# Mutating a minibinder against a bacterial N-acetyltransferase

The target is a bacterial N-acetyltransferase.

Target sequence: MASHLDGLPQSQRIKTLHALGAKEQAQLYEAAAEAEPLDLDFFVPPEIGHEREVIHHGRNSQPAFRDFQKRWARPTGRPGQLYGYNETAVRPLIGPGYFVARLTEPEGEDPRGAVVVDYFMVPEGPVPTGWPEVRPNHRGLQRFIYNNSRDYMRRVSDHCSIGIAYRQEKRVMGYFVLCRHETR

Starting binder sequence: NKKEEYFIKKIKEIADELGGDNIFKAAKYLLRIYKEFADEDKIDEEDEELIQALIMIFFERIEKEMEEKKQ

Co-folded model of the target and the binder:
Amino acid sequence: MASHLDGLPQSQRIKTLHALGAKEQAQLYEAAAEAEPLDLDFFVPPEIGHEREVIHHGRNSQPAFRDFQKRWARPTGRPGQLYGYNETAVRPLIGPGYFVARLTEPEGEDPRGAVVVDYFMVPEGPVPTGWPEVRPNHRGLQRFIYNNSRDYMRRVSDHCSIGIAYRQEKRVMGYFVLCRHETR
Amino acid sequence: NKKEEYFIKKIKEIADELGGDNIFKAAKYLLRIYKEFADEDKIDEEDEELIQALIMIFFERIEKEMEEKKQ
């Protein structure tokens, strides 16, 4: 899987991930347990400066919000963290779903994934220009979509990752795949 | 109330963009759900799970209709 995806042109790589259904995503998540652990530089490559947006194209296993983007940035003065939010066609209705990403404790060793997308946290400093207003996740429809959630991320390839979404650290809500957008 | 008015306005904007009574009817359904369950003091964990499921069903219908309109 990994070498095949990395060998595709970017548009075709994204299309391949967008074709994965819920069963295929669950199988991919289980298979990814043996992959090299992720780090934060996977999501925002080190050559990208602070407060610069990196887009990951997403497909989730839920019945709704199937195609989306996670947009990420490295914050100034916050080593060990990334900021991000969810871009969707219906974002004005449901909210941006801001998060903070970090290594899982201890030191990326959580068996669910080395990186956690943590919706219990929202950015406490500047975000890239053009991003939506940062709002708490317990307000509005975000309470039912993003609040009290954590996503645990596993590596699929050099560009692609898969996450498992937990509510309250107890209930698995589903899976999603991401493909990092390369600006060449 | 102001939350309800804002929600209605946004749903009407989406319905106008899509040009369908189905989206408007679906938006009215979501607004009723919001009104019935949105009191934060009265919603327990089981109610939140039900509301999450209803939201998924509602947005699945919206997205399906948006997809069919493109085709």

Every structure and binding effect described here is a computational prediction, not a measurement.

## Helix 2 and the target's 140s

What does A27L+L31E+A38H do to the starting binder? Predicted binding is improved, and this becomes the best design so far. Neither A27 nor L31 in helix 2 had a steady contact. In a shifted pose, L27 meets target L141, while E31 touches target G140 and F144 and forms a salt bridge with target R143, which binder E48 gives up. Loop residue H38 only grazes the target, so the helix mutations probably matter more.

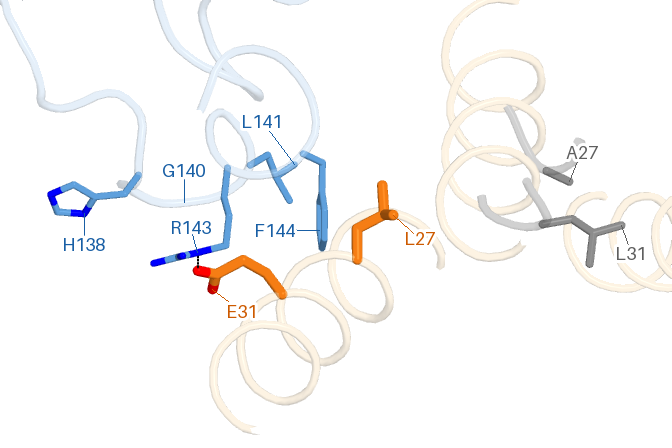
L31E and A27L near target G140, L141, R143 and F144, with the old binder laid onto the new pose, old side chains gray, new ones orange and target residues blue. Here and below, any dashes link polar atoms that lie close in one sampled model; the text goes by what most predictions agree on, which may be fewer bonds.

How does E31Q+H38K+F59L compare with that design? Predicted binding is essentially unchanged, and the mutations are not kept. Neutral Q31 loses the salt bridge, but binder Y34 gains a hydrogen bond to target R143, perhaps compensating. K38 remains peripheral. In helix 3, L59 releases target I145 but retains target F65 and I94, suggesting that this hydrophobic patch does not require a ring.

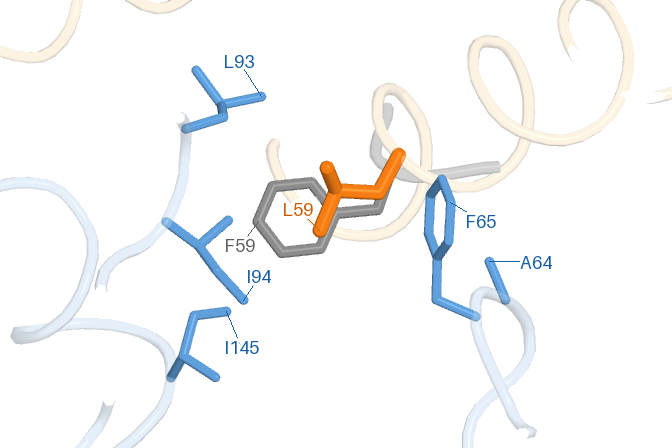
F59L near target F65, I94 and I145.

## Helix 3 and the target loop around F65

What follows from E45Q+E63F, both in helix 3? The pair is expected to hurt greatly and is dropped. E45 only brushed target R171, whereas E63 lay against target A64 and F65 and hydrogen-bonded to the F65 backbone. Phenylalanine's side chain cannot form that bond, but the complex is too uncertain to show the cause.

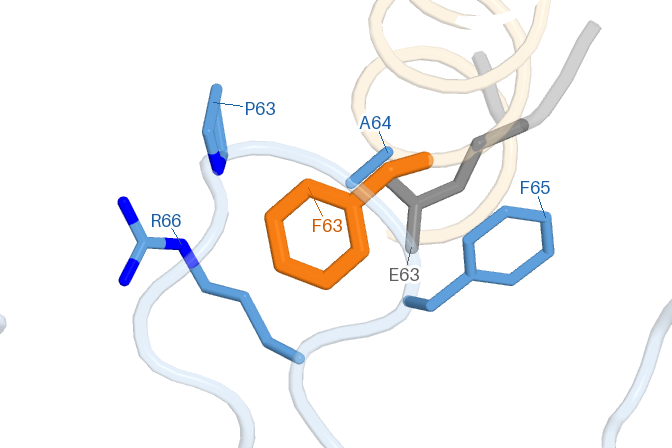
E63F near target A64, F65 and R66.

How does E45M+E49H+E63K fare? It is far inferior by the score and is discarded, with no reliable placement on the target. Three acids disappear, two beside target R171, and K63 adds positive charge near target R66. Poorer charge complementarity is a plausible explanation.

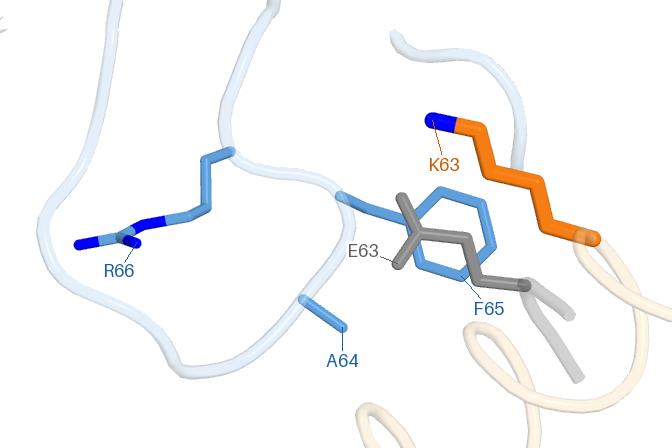
E63K near target A64, F65 and R66.

What is the effect of L30Y+F59H+E60F? It is predicted to be severely damaging and is not kept. L30 touched target F144, F59 sat among target F65, I94 and I145, and E60 adjoined target P63 and A64. Polar histidine may suit the hydrophobic patch poorly, or the new rings may crowd it; no dependable pose settles the question.

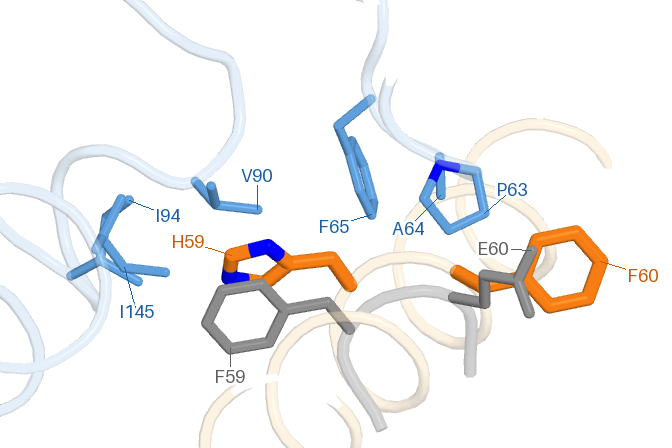
F59H and E60F near target P63, A64, F65, I94 and I145.

## Positions facing target F144 and F65

What happens with L30F+E31S+E63R? The combination is computed to be strongly unfavorable and is set aside. It enlarges a neighbor of target F144 and removes the glutamates that bonded to target R143 and F65. With the binder's position unresolved, these effects cannot be separated.

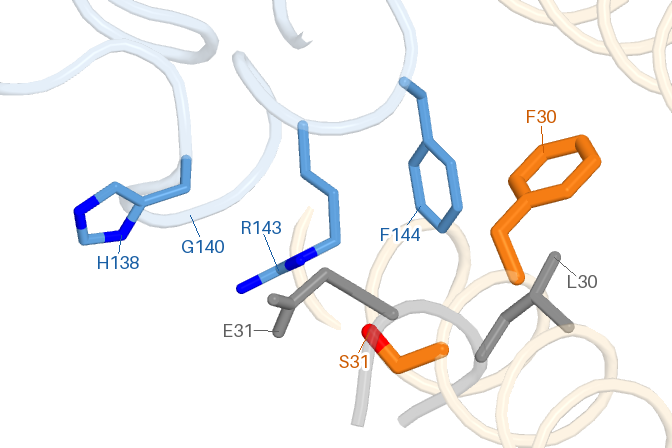
E31S and L30F near target G140, R143 and F144, with the variant laid onto the earlier design's pose.

Does K28I+E63L help or hurt? Predicted binding is sharply reduced, so neither mutation stays. K28 in helix 2 scarcely reached target L141, and leucine's side chain cannot replace E63's hydrogen bond. That loss may matter, though no trustworthy complex emerges and neither mutation is tested alone.

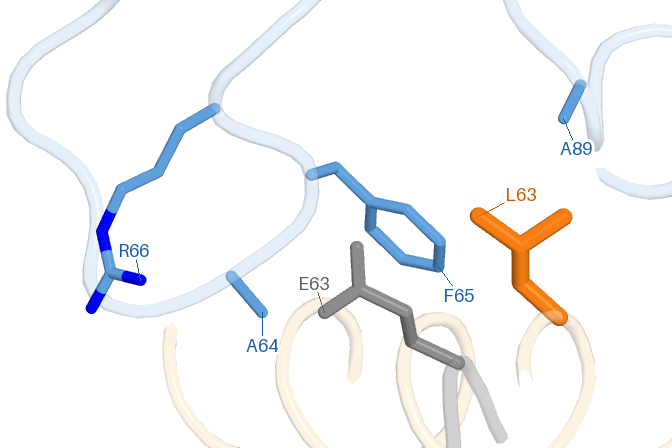
E63L near target A64, F65 and R66.

What comes of I55T+M56Y in the middle of helix 3? The pair is expected to help and becomes the best design so far. T55 preserves isoleucine's contact with target F144, while Y56 meets target A64 instead of methionine's partners, Q62 and P63. Binder F59 now also reaches target L141 and F144, and binder Q52 hydrogen-bonds to target R171. The gain may come from this broader repacking.

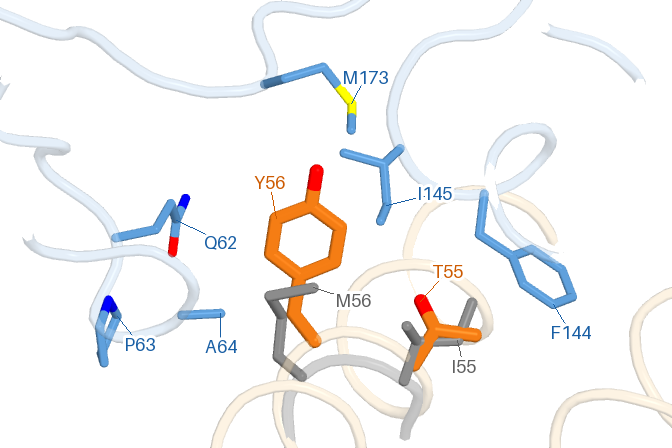
M56Y and I55T near target Q62, P63, A64 and F144.

How does L30A+E31R+T55S affect the new design? It is predicted to be highly damaging and is dropped. All three original residues touched target F144. Two shrink, and the third turns an acid paired with target R143 into a like charge. Lost packing and repulsion are reasonable guesses, since the pose is uncertain.

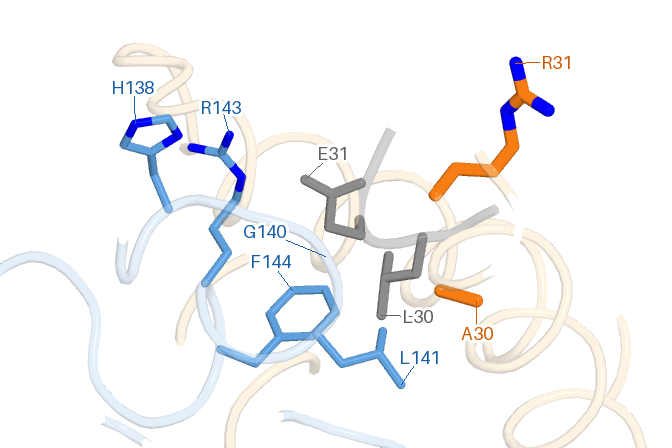
E31R and L30A near target R143 and F144, with the variant laid onto the earlier design's pose.

What about F24I+T55I+F59V? This design is far superior by the score and becomes the best so far, undoing the earlier threonine mutation. I24 in helix 2 keeps target L93 but releases target L141. I55 touches both target F144 and I145. V59 gives up phenylalanine's reach to target L141, F144 and I145, keeps F65 and I94, and adds A64 and V90.

The pose shifts too. Binder Y34 forms a backbone-to-backbone hydrogen bond with target G140, and binder E31 trades target R143 for R135. Smaller side chains at 24 and 59 may let the helices settle better, but no mutation can take the credit alone.

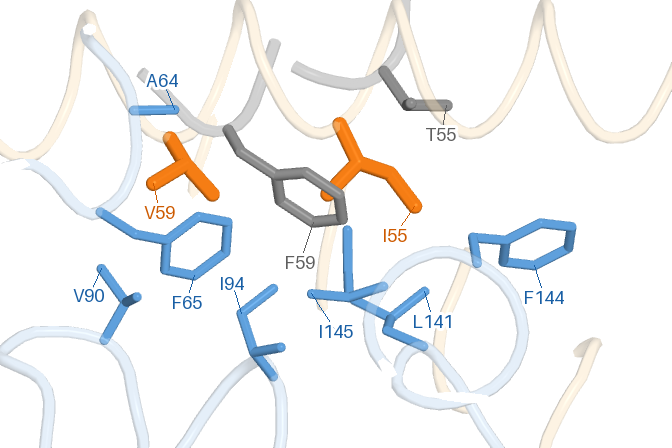
F59V and T55I near target F65, V90, I94, F144 and I145.

## The connecting loop and both helices

What does swapping acids for amides in D41N+E60N do? Predicted binding is reduced, and the pair is not kept. Loop residue 41 loses its faint contact with target R143, while N60 retains target P63 and A64. Binder Y34 loses its bond to target G140, and binder I55 leaves target I145, so the cost may be indirect.

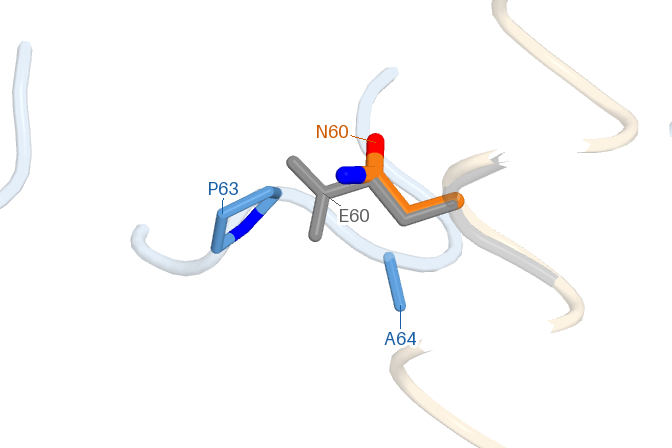
E60N near target P63 and A64.

How do the helix 3 mutations I51F+Y56K fare? They are expected to hurt considerably and are discarded. F51 still touches target F144, but K56 keeps only target A64 and I145, losing tyrosine's contact with target F65. Binder Y34 again leaves target G140. A charged chain may cover this hydrophobic surface poorly, and the bulkier F51 may disturb the fit.

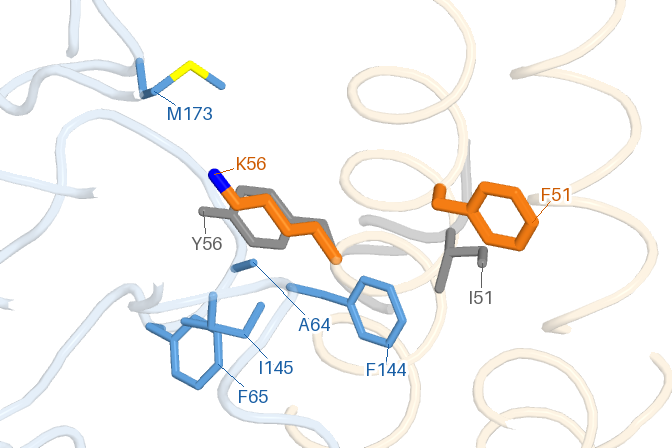
Y56K and I51F near target A64, F65, F144 and I145.

What results from I24M+I55K+E63Q? The design is far inferior by the score and is dropped. It alters contacts with target L93 and F65 and puts a charge where I55 met target F144 and I145. Burying lysine is a likely cost, since uncharged threonine was accommodated there, but there is no credible pose to confirm it.

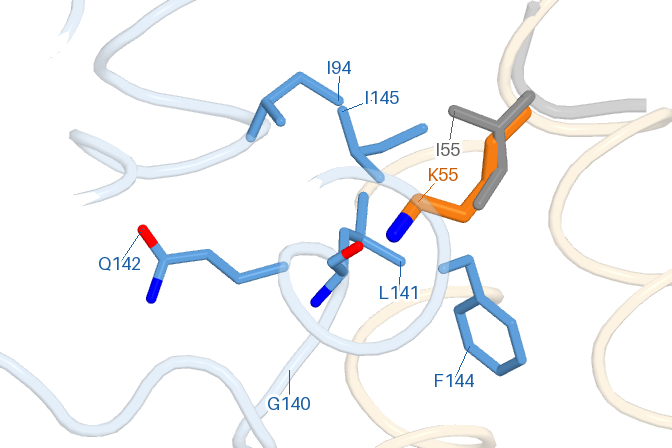
I55K near target L141, F144 and I145, with the variant laid onto the earlier design's pose.

## Around the target's arginines

Is E31Y+I51Q a gain or a loss? It is computed to be very unfavorable and is not kept. Y31 gains target F144, loses the salt bridge to target R135, and hydrogen-bonds to the backbone of target G140 instead of L141. Binder Y34 loses its own bond to G140, possibly displaced by the new ring. Q51 still touches target F144, but offers less hydrophobic surface than isoleucine.

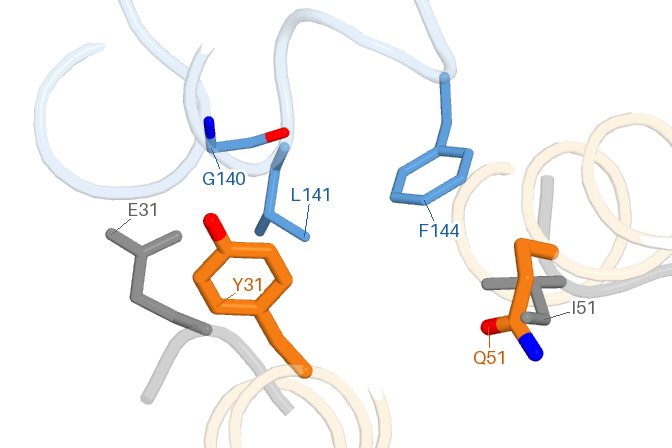
E31Y and I51Q near target G140, L141 and F144, with the old binder laid onto the new pose.

What does K35L+I43D+E48R do? It is expected to hurt and is set aside. Position 35 stays marginal. In the loop, D43 abandons target F144 and takes over E48's salt bridges to target R143 and R167. R48 hydrogen-bonds to the target F144 backbone but brings positive charge close to R167. Repulsion and lost packing probably outweigh the new bonds.

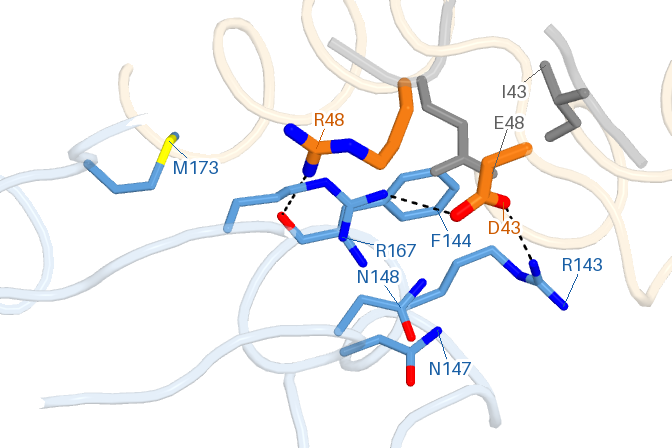
E48R and I43D near target R143, F144 and R167.

How does E31N+Q52R+E63Y compare with the best design so far? It is predicted to be tolerated, with no clear gain, and is not adopted. N31 loses target R135 but keeps the hydrogen bond to the target L141 backbone. R52 retains glutamine's bond to the target F144 backbone and approaches target R167, whose like charge may be offset by a new salt bridge from binder E49. Y63 rests against target F65, R66 and V90 and bonds to the backbone of target D67. Glutamate is therefore replaceable at 63, at least in this combination.

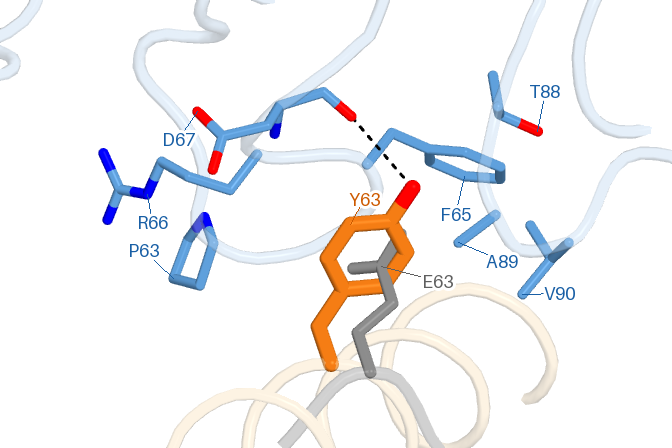
E63Y near target F65, R66, D67 and V90.

## What the target favors

The best design overall carries F24I+A27L+L31E+A38H+M56Y+F59V. Its modelled interface is confident, and its predicted binding is far better than the starting binder's.

Final binder sequence: NKKEEYFIKKIKEIADELGGDNIIKALKYLERIYKEFHDEDKIDEEDEELIQALIYIFVERIEKEMEEKKQ

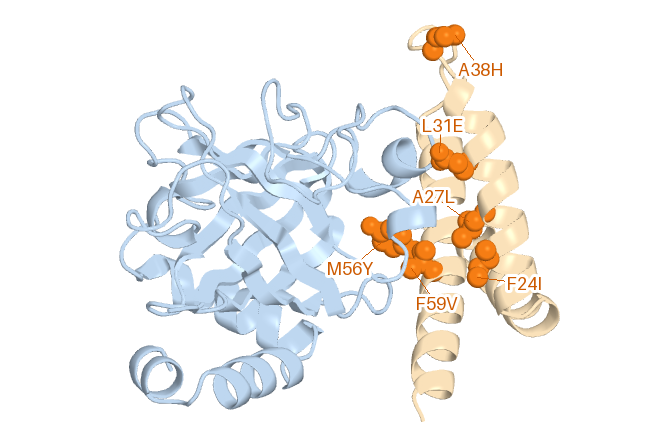
The final complex, with the target pale blue, the binder pale orange and side chains that differ from the start as orange spheres.

The predictions favor hydrophobic coverage of two adjoining target patches. Binder L27 and L30 meet target L141, while binder I43, I51 and I55 surround target F144. Binder I24 covers target L93, Y56 spans target A64, F65 and I145, and compact V59 fits among target F65, V90 and I94.

Around these, they favor acids facing arginines, with binder E48 at target R143 and R167 and binder E31 at target R135, although neutral amides at 31 are tolerated. Binder positions 31, 34, 52 and 63 supply hydrogen bonds to the target backbone; at 63, glutamate or tyrosine can serve.

They disfavor positive charge at binder positions 31, 48, 55 and 56, replacing L30 or I51, and disturbing Y34's bond to target G140. Because every design combines mutations, these position-by-position preferences remain inferences.